A histidine at the very end of the chain stands out on this site of 4a-hydroxytetrahydrobiopterin dehydratase from Trypanosomatidae: it lies in a loop, while the rest of the site is helical. Facing it is a 64-residue minibinder that presents three strands and nearby loops. All structures and binding effects here are computed, and none is measured.

Target sequence: MRRTAPLCAPKALSAPAVTQALQSLPGWRVNGNNQNAIERDYVFADFTEAMRYMNMVAPVCEKMQHHPCWSNIYNRLHVQLTTHDAGNKVTQADVDLAKAMNAAHEAMRRH

Starting binder: QSIEDVFYLDVERNGKEYIILIIYTDNGSYFPFVYDLDGNFLGGETYYDDDSEEVAKKLVEKLQ

Predicted starting complex, target first:
């Protein structure tokens, strides 16, 4: 029996493709599980600034239909990006969201 | 769609400042996200015009 790929499943990036993408994503790294996720840690001045950042990112996630796994403790935010429908692997959607998250962080920092 | 480029700019209108995050996609479209300085999202729409800075300024005016 021939199995067809799921029609809505996103495509996992190869290891070299993830490594290439990280060259243009300052602060992001592979989480050490053979490309299961990319991750970044943020430190803000306080909880209000961490919330301000997350609120700036939220509408981007909704527009992209892609959402982070993240945790916040006071002024610290840990972000992991992975695609569950790709077998918990990094896809272009994760890279794209990381790009947007970096830009939002830079825009926020200027104010 | 994949993101081709992302950038930001500041817009001032009526003594208030706004942050605009603009996301370009590889199909020639872009989406400006408009925020106040407290980080509240005020609006955004998809556009296909090349002049994203001018569109962002008009969008801020519309949100007034």
């Amino acid at each position: 029996m021939r199995r067809t790929a799921p029609l809505c499943a996103p495509k996992a990036l190869s290891a070299p493709a993830v490594t290439q993408a990280l060259q243009s994503l300052p602060g992001w790294r592979v989480n050490g599980n053979n490309q299961n996720a990319i991750e970044r840690d943020y430190v803000f001045a306080d909880f209000t600034e961490a919330m301000r950042y997350m609120n700036m990112v939220a509408p981007v996630c909704e527009k992209m239909q892609h959402h982070p796994c993240w945790s916040n403790i006071y002024n610290r935010l840990h972000v992991q990006l992975t695609t569950h429908d790709a077998g918990n692997k990094v896809t272009q959607a994760d890279v794209d969201l990381a790009k947007a998250m970096n830009a939002a962080h830079e825009a926020m920092r200027r104010h | 769609q994949s993101i081709e480029d992302v950038f930001y700019l500041d817009v001032e209108r009526n003594g208030k400042e706004y942050i605009i995050l603009i996301i370009y996609t590889d199909n020639g479209s872009y989406f400006p996200f408009v925020y106040d300085l407290d980080g509240n999202f005020l609006g955004g729409e998809t556009y296909y015009d090349d002049d994203s800075e001018e569109v962002a300024k008009k969008l801020v005016e519309k949100l007034q």

Each step edits the incumbent, meaning the best design so far, and is compared with it. Edited positions always belong to the binder.

## Step 1: position 19

What does I to V at position 19, in the second strand, do?

Prediction: Binding is predicted to be weaker, so the starting design remains the incumbent. Both side chains rest against the target's H111. Valine is a carbon shorter and may cover the ring less well, though the contacts show no difference.

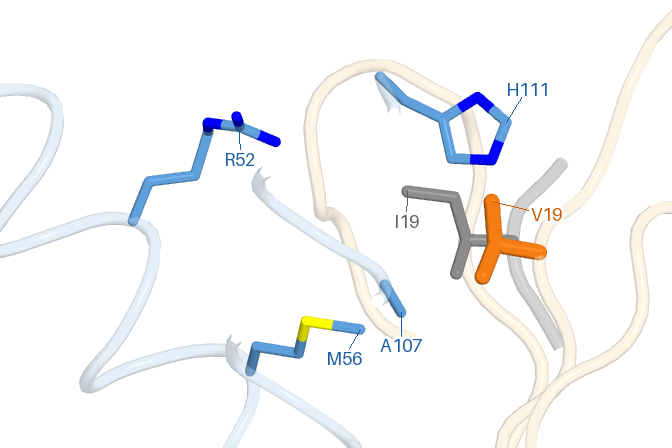
I to V at position 19, with the old side chain gray, the new one orange and target residues R52, M56, A107 and H111 blue. These views use one predicted model apiece and draw its polar contacts as dashes; the discussion ignores those that don't recur across predictions.

## Step 2: positions 8 and 31

How do Y to H at position 8 and F to D at position 31 fare together?

Prediction: Predicted affinity increases, and both edits carry forward. In the first strand, H8 keeps tyrosine's contacts with the target's E106, A107 and R110. In the third, D31 lies against the target's K63 as phenylalanine did, and adds a salt bridge. Pairing opposite charges plausibly helps, but neither edit is tested alone.

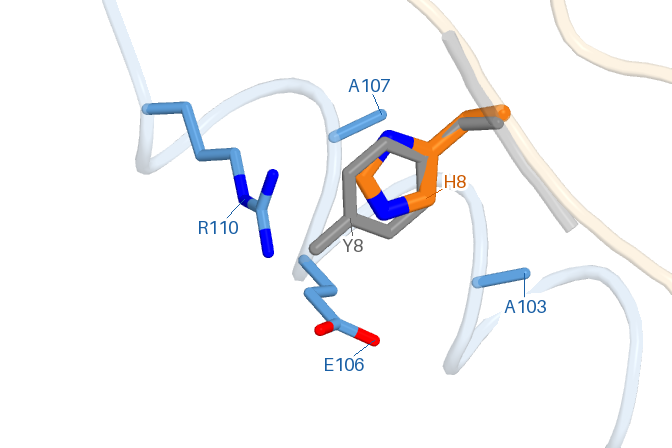
Y to H at position 8, near the target's E106, A107 and R110.

## Step 3: positions 3 and 45

What follows from I to V at position 3 with E to D at position 45, both in loops?

Prediction: The pair gives stronger predicted binding and joins the incumbent. V3 retains backbone hydrogen bonds to the target's D96 and K99 but leaves M64, which the binder's I23 now touches. Position 45 has no steady target contact either way, and the binder's D31 loses its salt bridge. These changes do not clearly explain the gain.

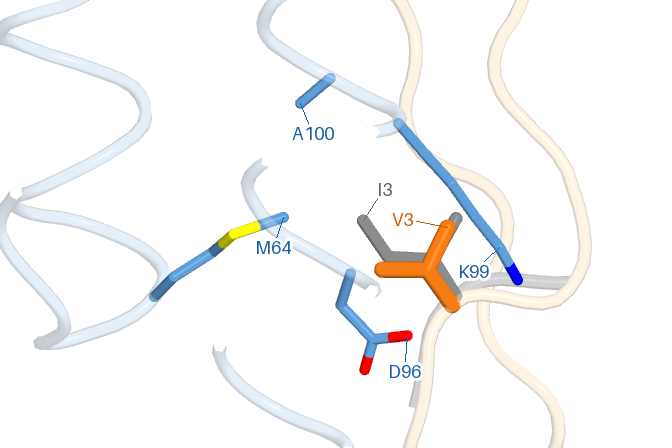
I to V at position 3, beside the target's M64, D96 and K99.

## Step 4: positions 1 and 35

What happens with Q to H at position 1 and Y to L at position 35?

Prediction: Predicted affinity decreases sharply, and the incumbent stands. Third-strand Y35 hydrogen-bonds to the backbone of the target's M56 and presses against M56 and P59. Leucine, with no hydroxyl or ring, keeps only the M56 packing. H1 goes from glutamine's lack of steady contact to grazing the target's D96. Losing tyrosine is the likelier cause, though it is not isolated.

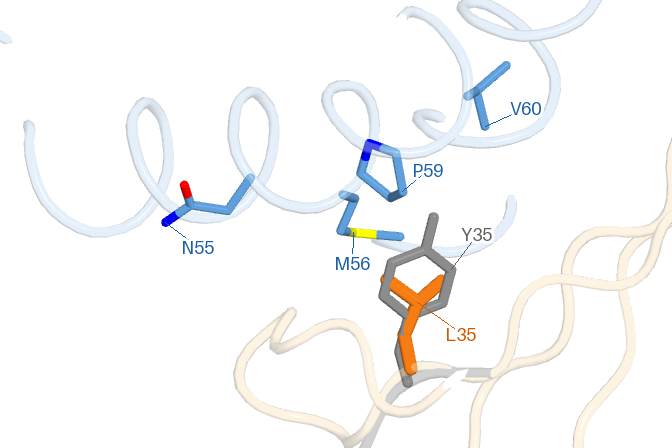
Y to L at position 35, by the target's M56 and P59.

## Step 5: positions 8 and 35

What about H to N at position 8 with Y to M at position 35?

Prediction: Both edits are dropped, as predicted binding is weaker. N8 gives up packing against the target's E106 and R110, keeps A107 and hydrogen-bonds to R110. M35, like leucine, holds M56 but loses P59 and the hydrogen bond. The recurring loss suggests that tyrosine matters, although N8 may contribute.

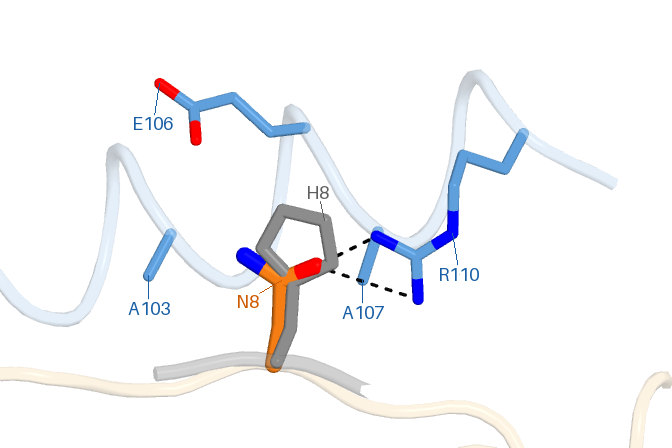
H to N at position 8, facing the target's E106, A107 and R110.

## Step 6: positions 37 and 38

How does a loop respond to L to I at position 37 and D to E at position 38?

Prediction: Predicted affinity is about the same, and neither edit is kept. I37 loses the target's H111 but preserves a backbone hydrogen bond to R52. E38 makes its own backbone bond to R52, which aspartate only brushed. Gain and loss may cancel, or both may be minor.

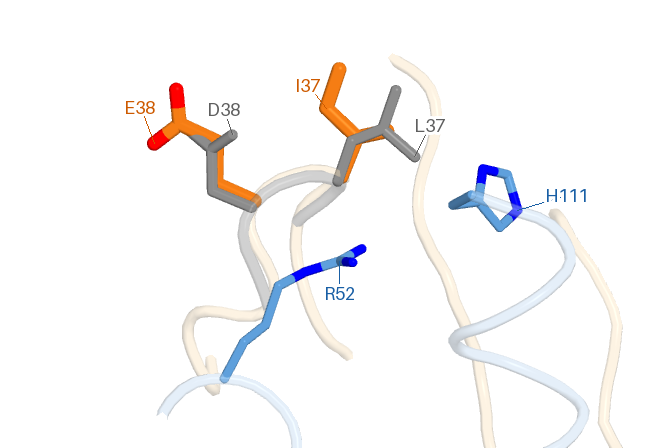
L to I at position 37 and D to E at position 38, with the target's R52 and H111.

## Step 7: position 53

What is the effect of E to R at position 53, in the binder's helix?

Prediction: The charge reversal leaves predicted binding essentially unchanged and is not adopted. Neither side chain steadily touches the target, which probably explains the indifference.

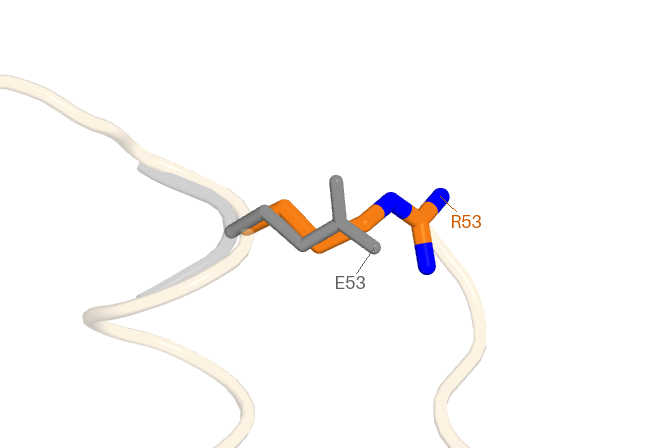
E to R at position 53, with no target residue close enough to draw.

## Step 8: position 39

What comes of G to A at loop position 39?

Prediction: Predicted affinity holds level, so glycine stays. Where glycine skims the target's R52 and M56, alanine settles against M56. The binder's D38 gains a salt bridge to R52 while L37 loses its backbone bond there, an apparently even trade.

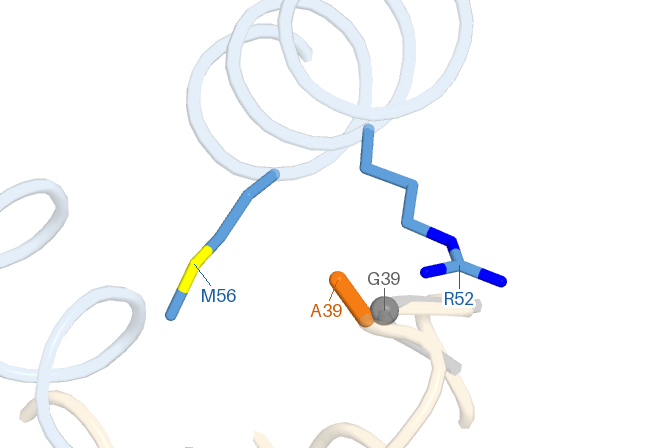
G to A at position 39, next to the target's R52 and M56.

## Step 9: positions 37 and 41

How do L to F at position 37 and F to N at position 41 perform?

Prediction: Predicted binding is much weaker, and the pair is discarded. F37 only grazes the target's R52 and H111, without leucine's backbone bond or packing. Loop residue N41 still meets the target's P59, but a small polar amide offers proline less nonpolar surface than a ring does. Either edit could be responsible.

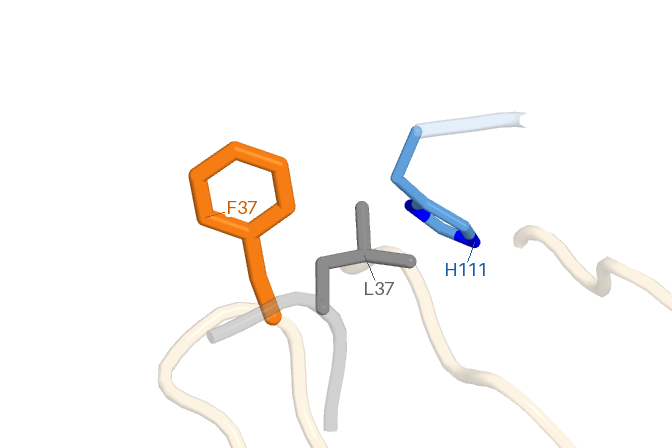
L to F at position 37, near the target's H111.

## Step 10: position 33

What does F to W at position 33, in the third strand, bring?

Prediction: There is a large decrease in predicted affinity, so phenylalanine remains. W33 keeps the contacts with the target's P59, V60 and K63 and adds a hydrogen bond to the P59 backbone, while the binder's D31 comes away from K63. The larger ring may fit this patch poorly, at a cost the new bond cannot repay.

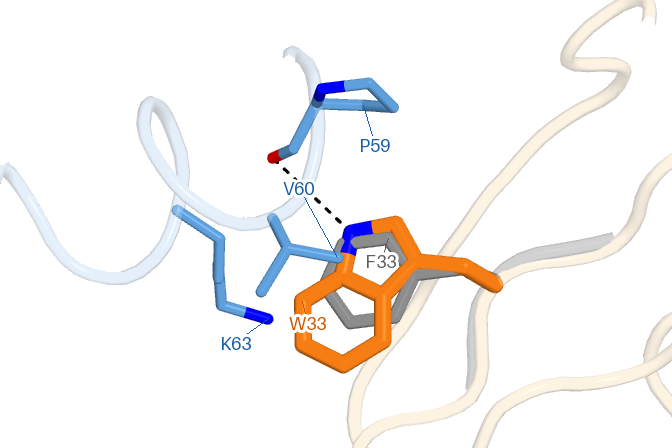
F to W at position 33, against the target's P59, V60 and K63.

## Step 11: position 6

What results from V to A at position 6, in the first strand?

Prediction: Predicted binding is stronger, and A6 enters the incumbent. Valine touches the target's K99, A100 and A103, whereas alanine touches only K99. Elsewhere, the binder's S2, V3 and I23 gain packing on Q92, K99 and A100 respectively, while its H8, D31 and L37 lose their links to E106, K63 and R52. A smaller side chain may let this end of the binder settle closer to the helix.

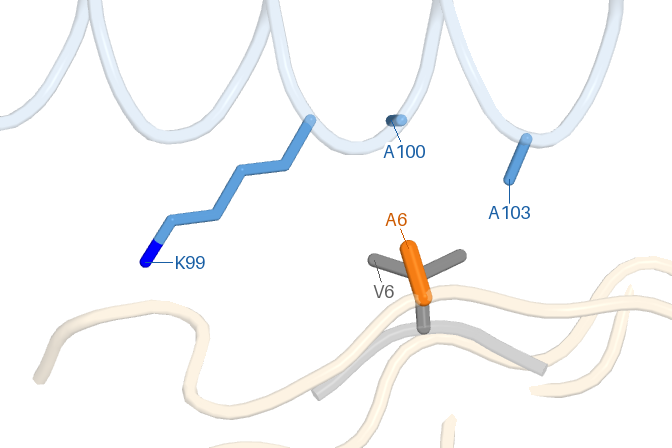
V to A at position 6, opposite the target's K99, A100 and A103.

## Step 12: position 17

How does E to S at position 17, in the second strand, turn out?

Prediction: The edit makes no real difference to predicted affinity and is set aside. E17 touches the target's H111 in the starting design, but by now it has no steady contact to lose, and serine makes none.

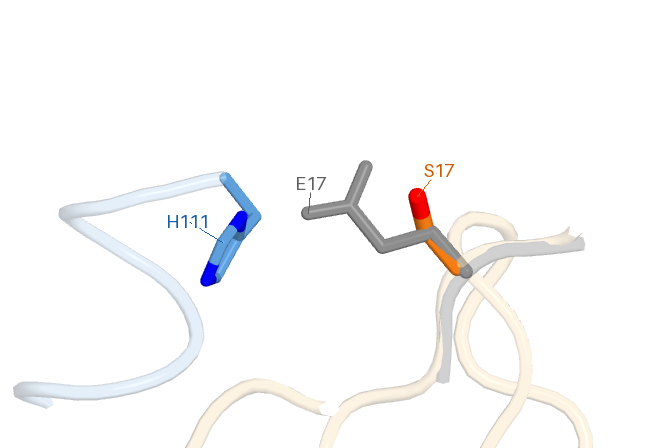
E to S at position 17, with the target's H111.

## Step 13: positions 19 and 33

What happens with I to W at position 19 and F to R at position 33?

Prediction: Predicted binding is far weaker, and the incumbent holds. The binder cannot be placed reliably, so nothing can be said about what replaces the packing of I19 on the target's H111 or of F33 on P59, V60 and K63. Tryptophan may be too bulky, and arginine may suit a largely nonpolar patch beside a lysine poorly, but both explanations are conjecture.

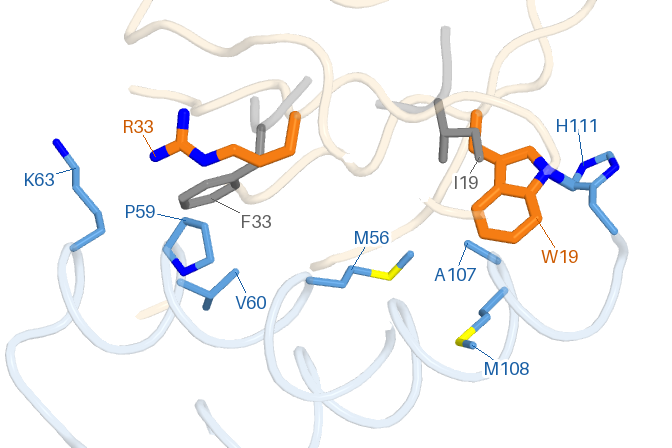
I to W at position 19 and F to R at position 33, with target residues including P59, V60, K63 and H111.

## Step 14: position 7

What does F to V at position 7, in the first strand, change?

Prediction: Predicted affinity decreases, so F7 is retained. Both side chains merely brush the target's A103. The binder's A6 loses K99, although its H8, I23 and D31 gain contacts. The effect looks indirect, perhaps because phenylalanine helps hold the strand in place.

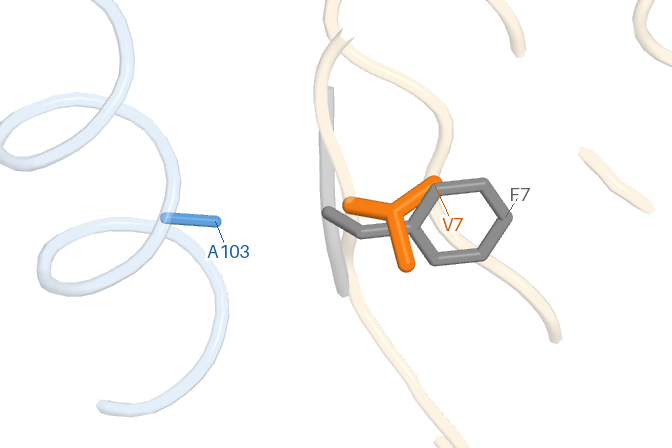
F to V at position 7, beside the target's A103.

## Step 15: positions 23 and 41

How do I to L at position 23 and F to Y at position 41 compare with the incumbent?

Prediction: The two designs have similar predicted binding, and the incumbent stays. Second-strand L23 meets the target's A100 as isoleucine does, and Y41 preserves a ring against P59. The binder's V3 loses its packing on K99, evidently at little net cost.

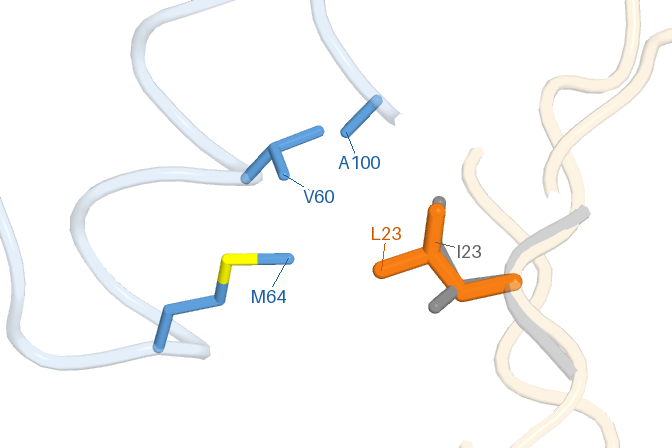
I to L at position 23, near the target's V60, M64 and A100.

## Step 16: positions 41 and 54

What if F to Y at position 41 accompanies E to S at position 54?

Prediction: Predicted affinity hardly moves, and neither edit carries forward. Y41 again takes phenylalanine's place on the target's P59, suggesting that either ring serves. Position 54, in the binder's helix, has no steady target contact before or after.

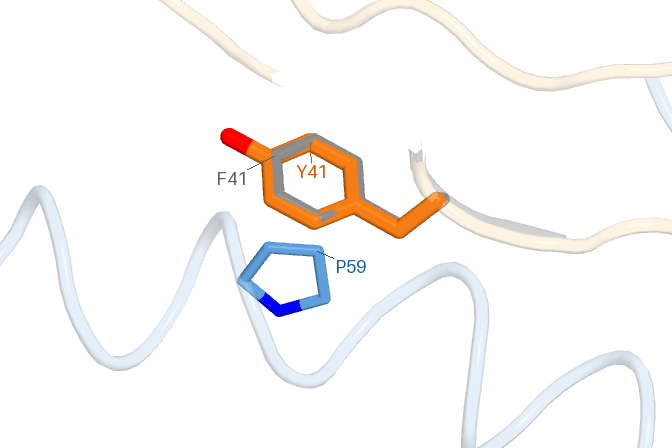
F to Y at position 41, against the target's P59.

## Step 17: positions 8 and 17

What follows from H to Y at position 8 with E to L at position 17?

Prediction: With predicted binding about equal, the incumbent is kept. Y8 adds the target's E106 and H111 to histidine's A107 and R110, while the binder's Y35 slips off P59. L17, like glutamate, has no steady contact. Either ring appears acceptable at position 8.

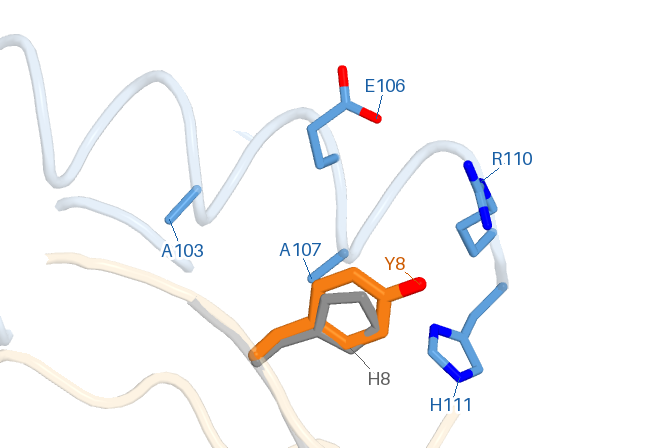
H to Y at position 8, with the target's E106, A107, R110 and H111.

## Step 18: positions 21 and 38

How do L to V at position 21 and D to H at position 38 fare?

Prediction: No appreciable change appears in predicted affinity, and both edits are left behind. The shorter V21, in the second strand, keeps the target's A104 but loses A103. H38 only skims R52, as aspartate does. The binder's H8 and L37 regain E106 and H111 respectively, possibly compensating.

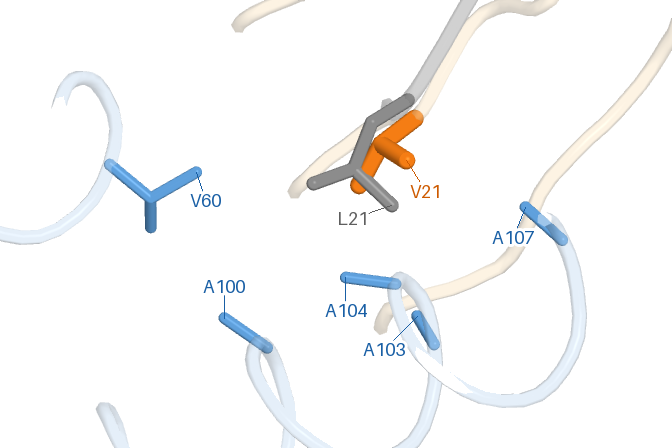
L to V at position 21, facing the target's A103 and A104.

## Step 19: positions 7 and 10

What comes of F to D at position 7 and D to M at position 10?

Prediction: The pair weakens predicted binding and is not kept. D7 lacks even phenylalanine's light touch on the target's A103, and the binder's A6 again loses K99. First-strand M10 replaces aspartate's hydrogen bond to the target's H111 with packing. Since replacing F7 alone is already costly, the loss need not come from M10.

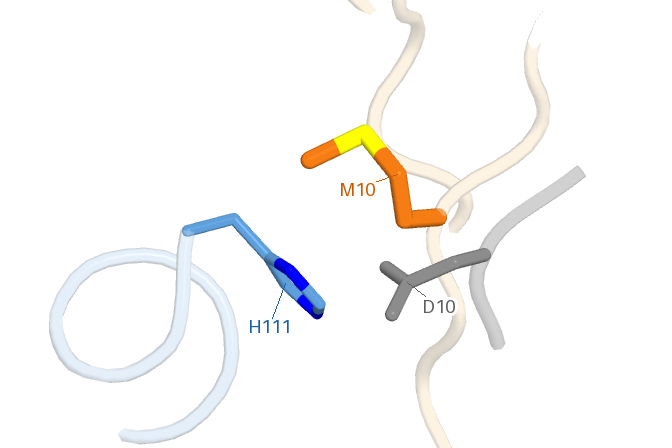
D to M at position 10, next to the target's H111.

## What the predictions favor

The best design is the incumbent from step 11, which carries V3, A6, H8, D31 and D45. Its predicted binding is much stronger than the starting design's, and its interface is modelled with confidence.

Final binder: QSVEDAFHLDVERNGKEYIILIIYTDNGSYDPFVYDLDGNFLGGDTYYDDDSEEVAKKLVEKLQ

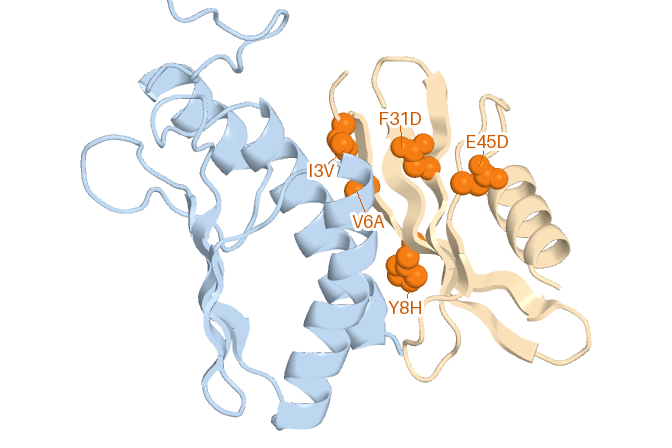
The final complex, with the target pale blue, the binder pale orange and side chains that differ from the start as orange spheres.

Against the target's M56, P59, V60 and K63, the predictions favor aromatic side chains: phenylalanine at binder position 33, tyrosine at 35 to hydrogen-bond to the M56 backbone, and either at 41. The binder's T46 adds a hydrogen bond to K63, though it is never varied.

Along the target helix from Q92 to R110, they favor a small alanine at binder position 6, aliphatic residues at 21 and 23, and histidine or tyrosine at 8, with the backbone of V3 bonded to D96 and K99. At the target's H111, isoleucine is preferred to valine at binder position 19, and D10 supplies a hydrogen bond of uncertain worth.

The clearest edits to avoid are tryptophan at 33 and valine at 7 or 19. Paired edits also caution against replacing Y35, against F37 with N41, and against W19 with R33. Binder positions 17, 53 and 54 appear tolerant, and an added contact does not by itself mean stronger predicted binding.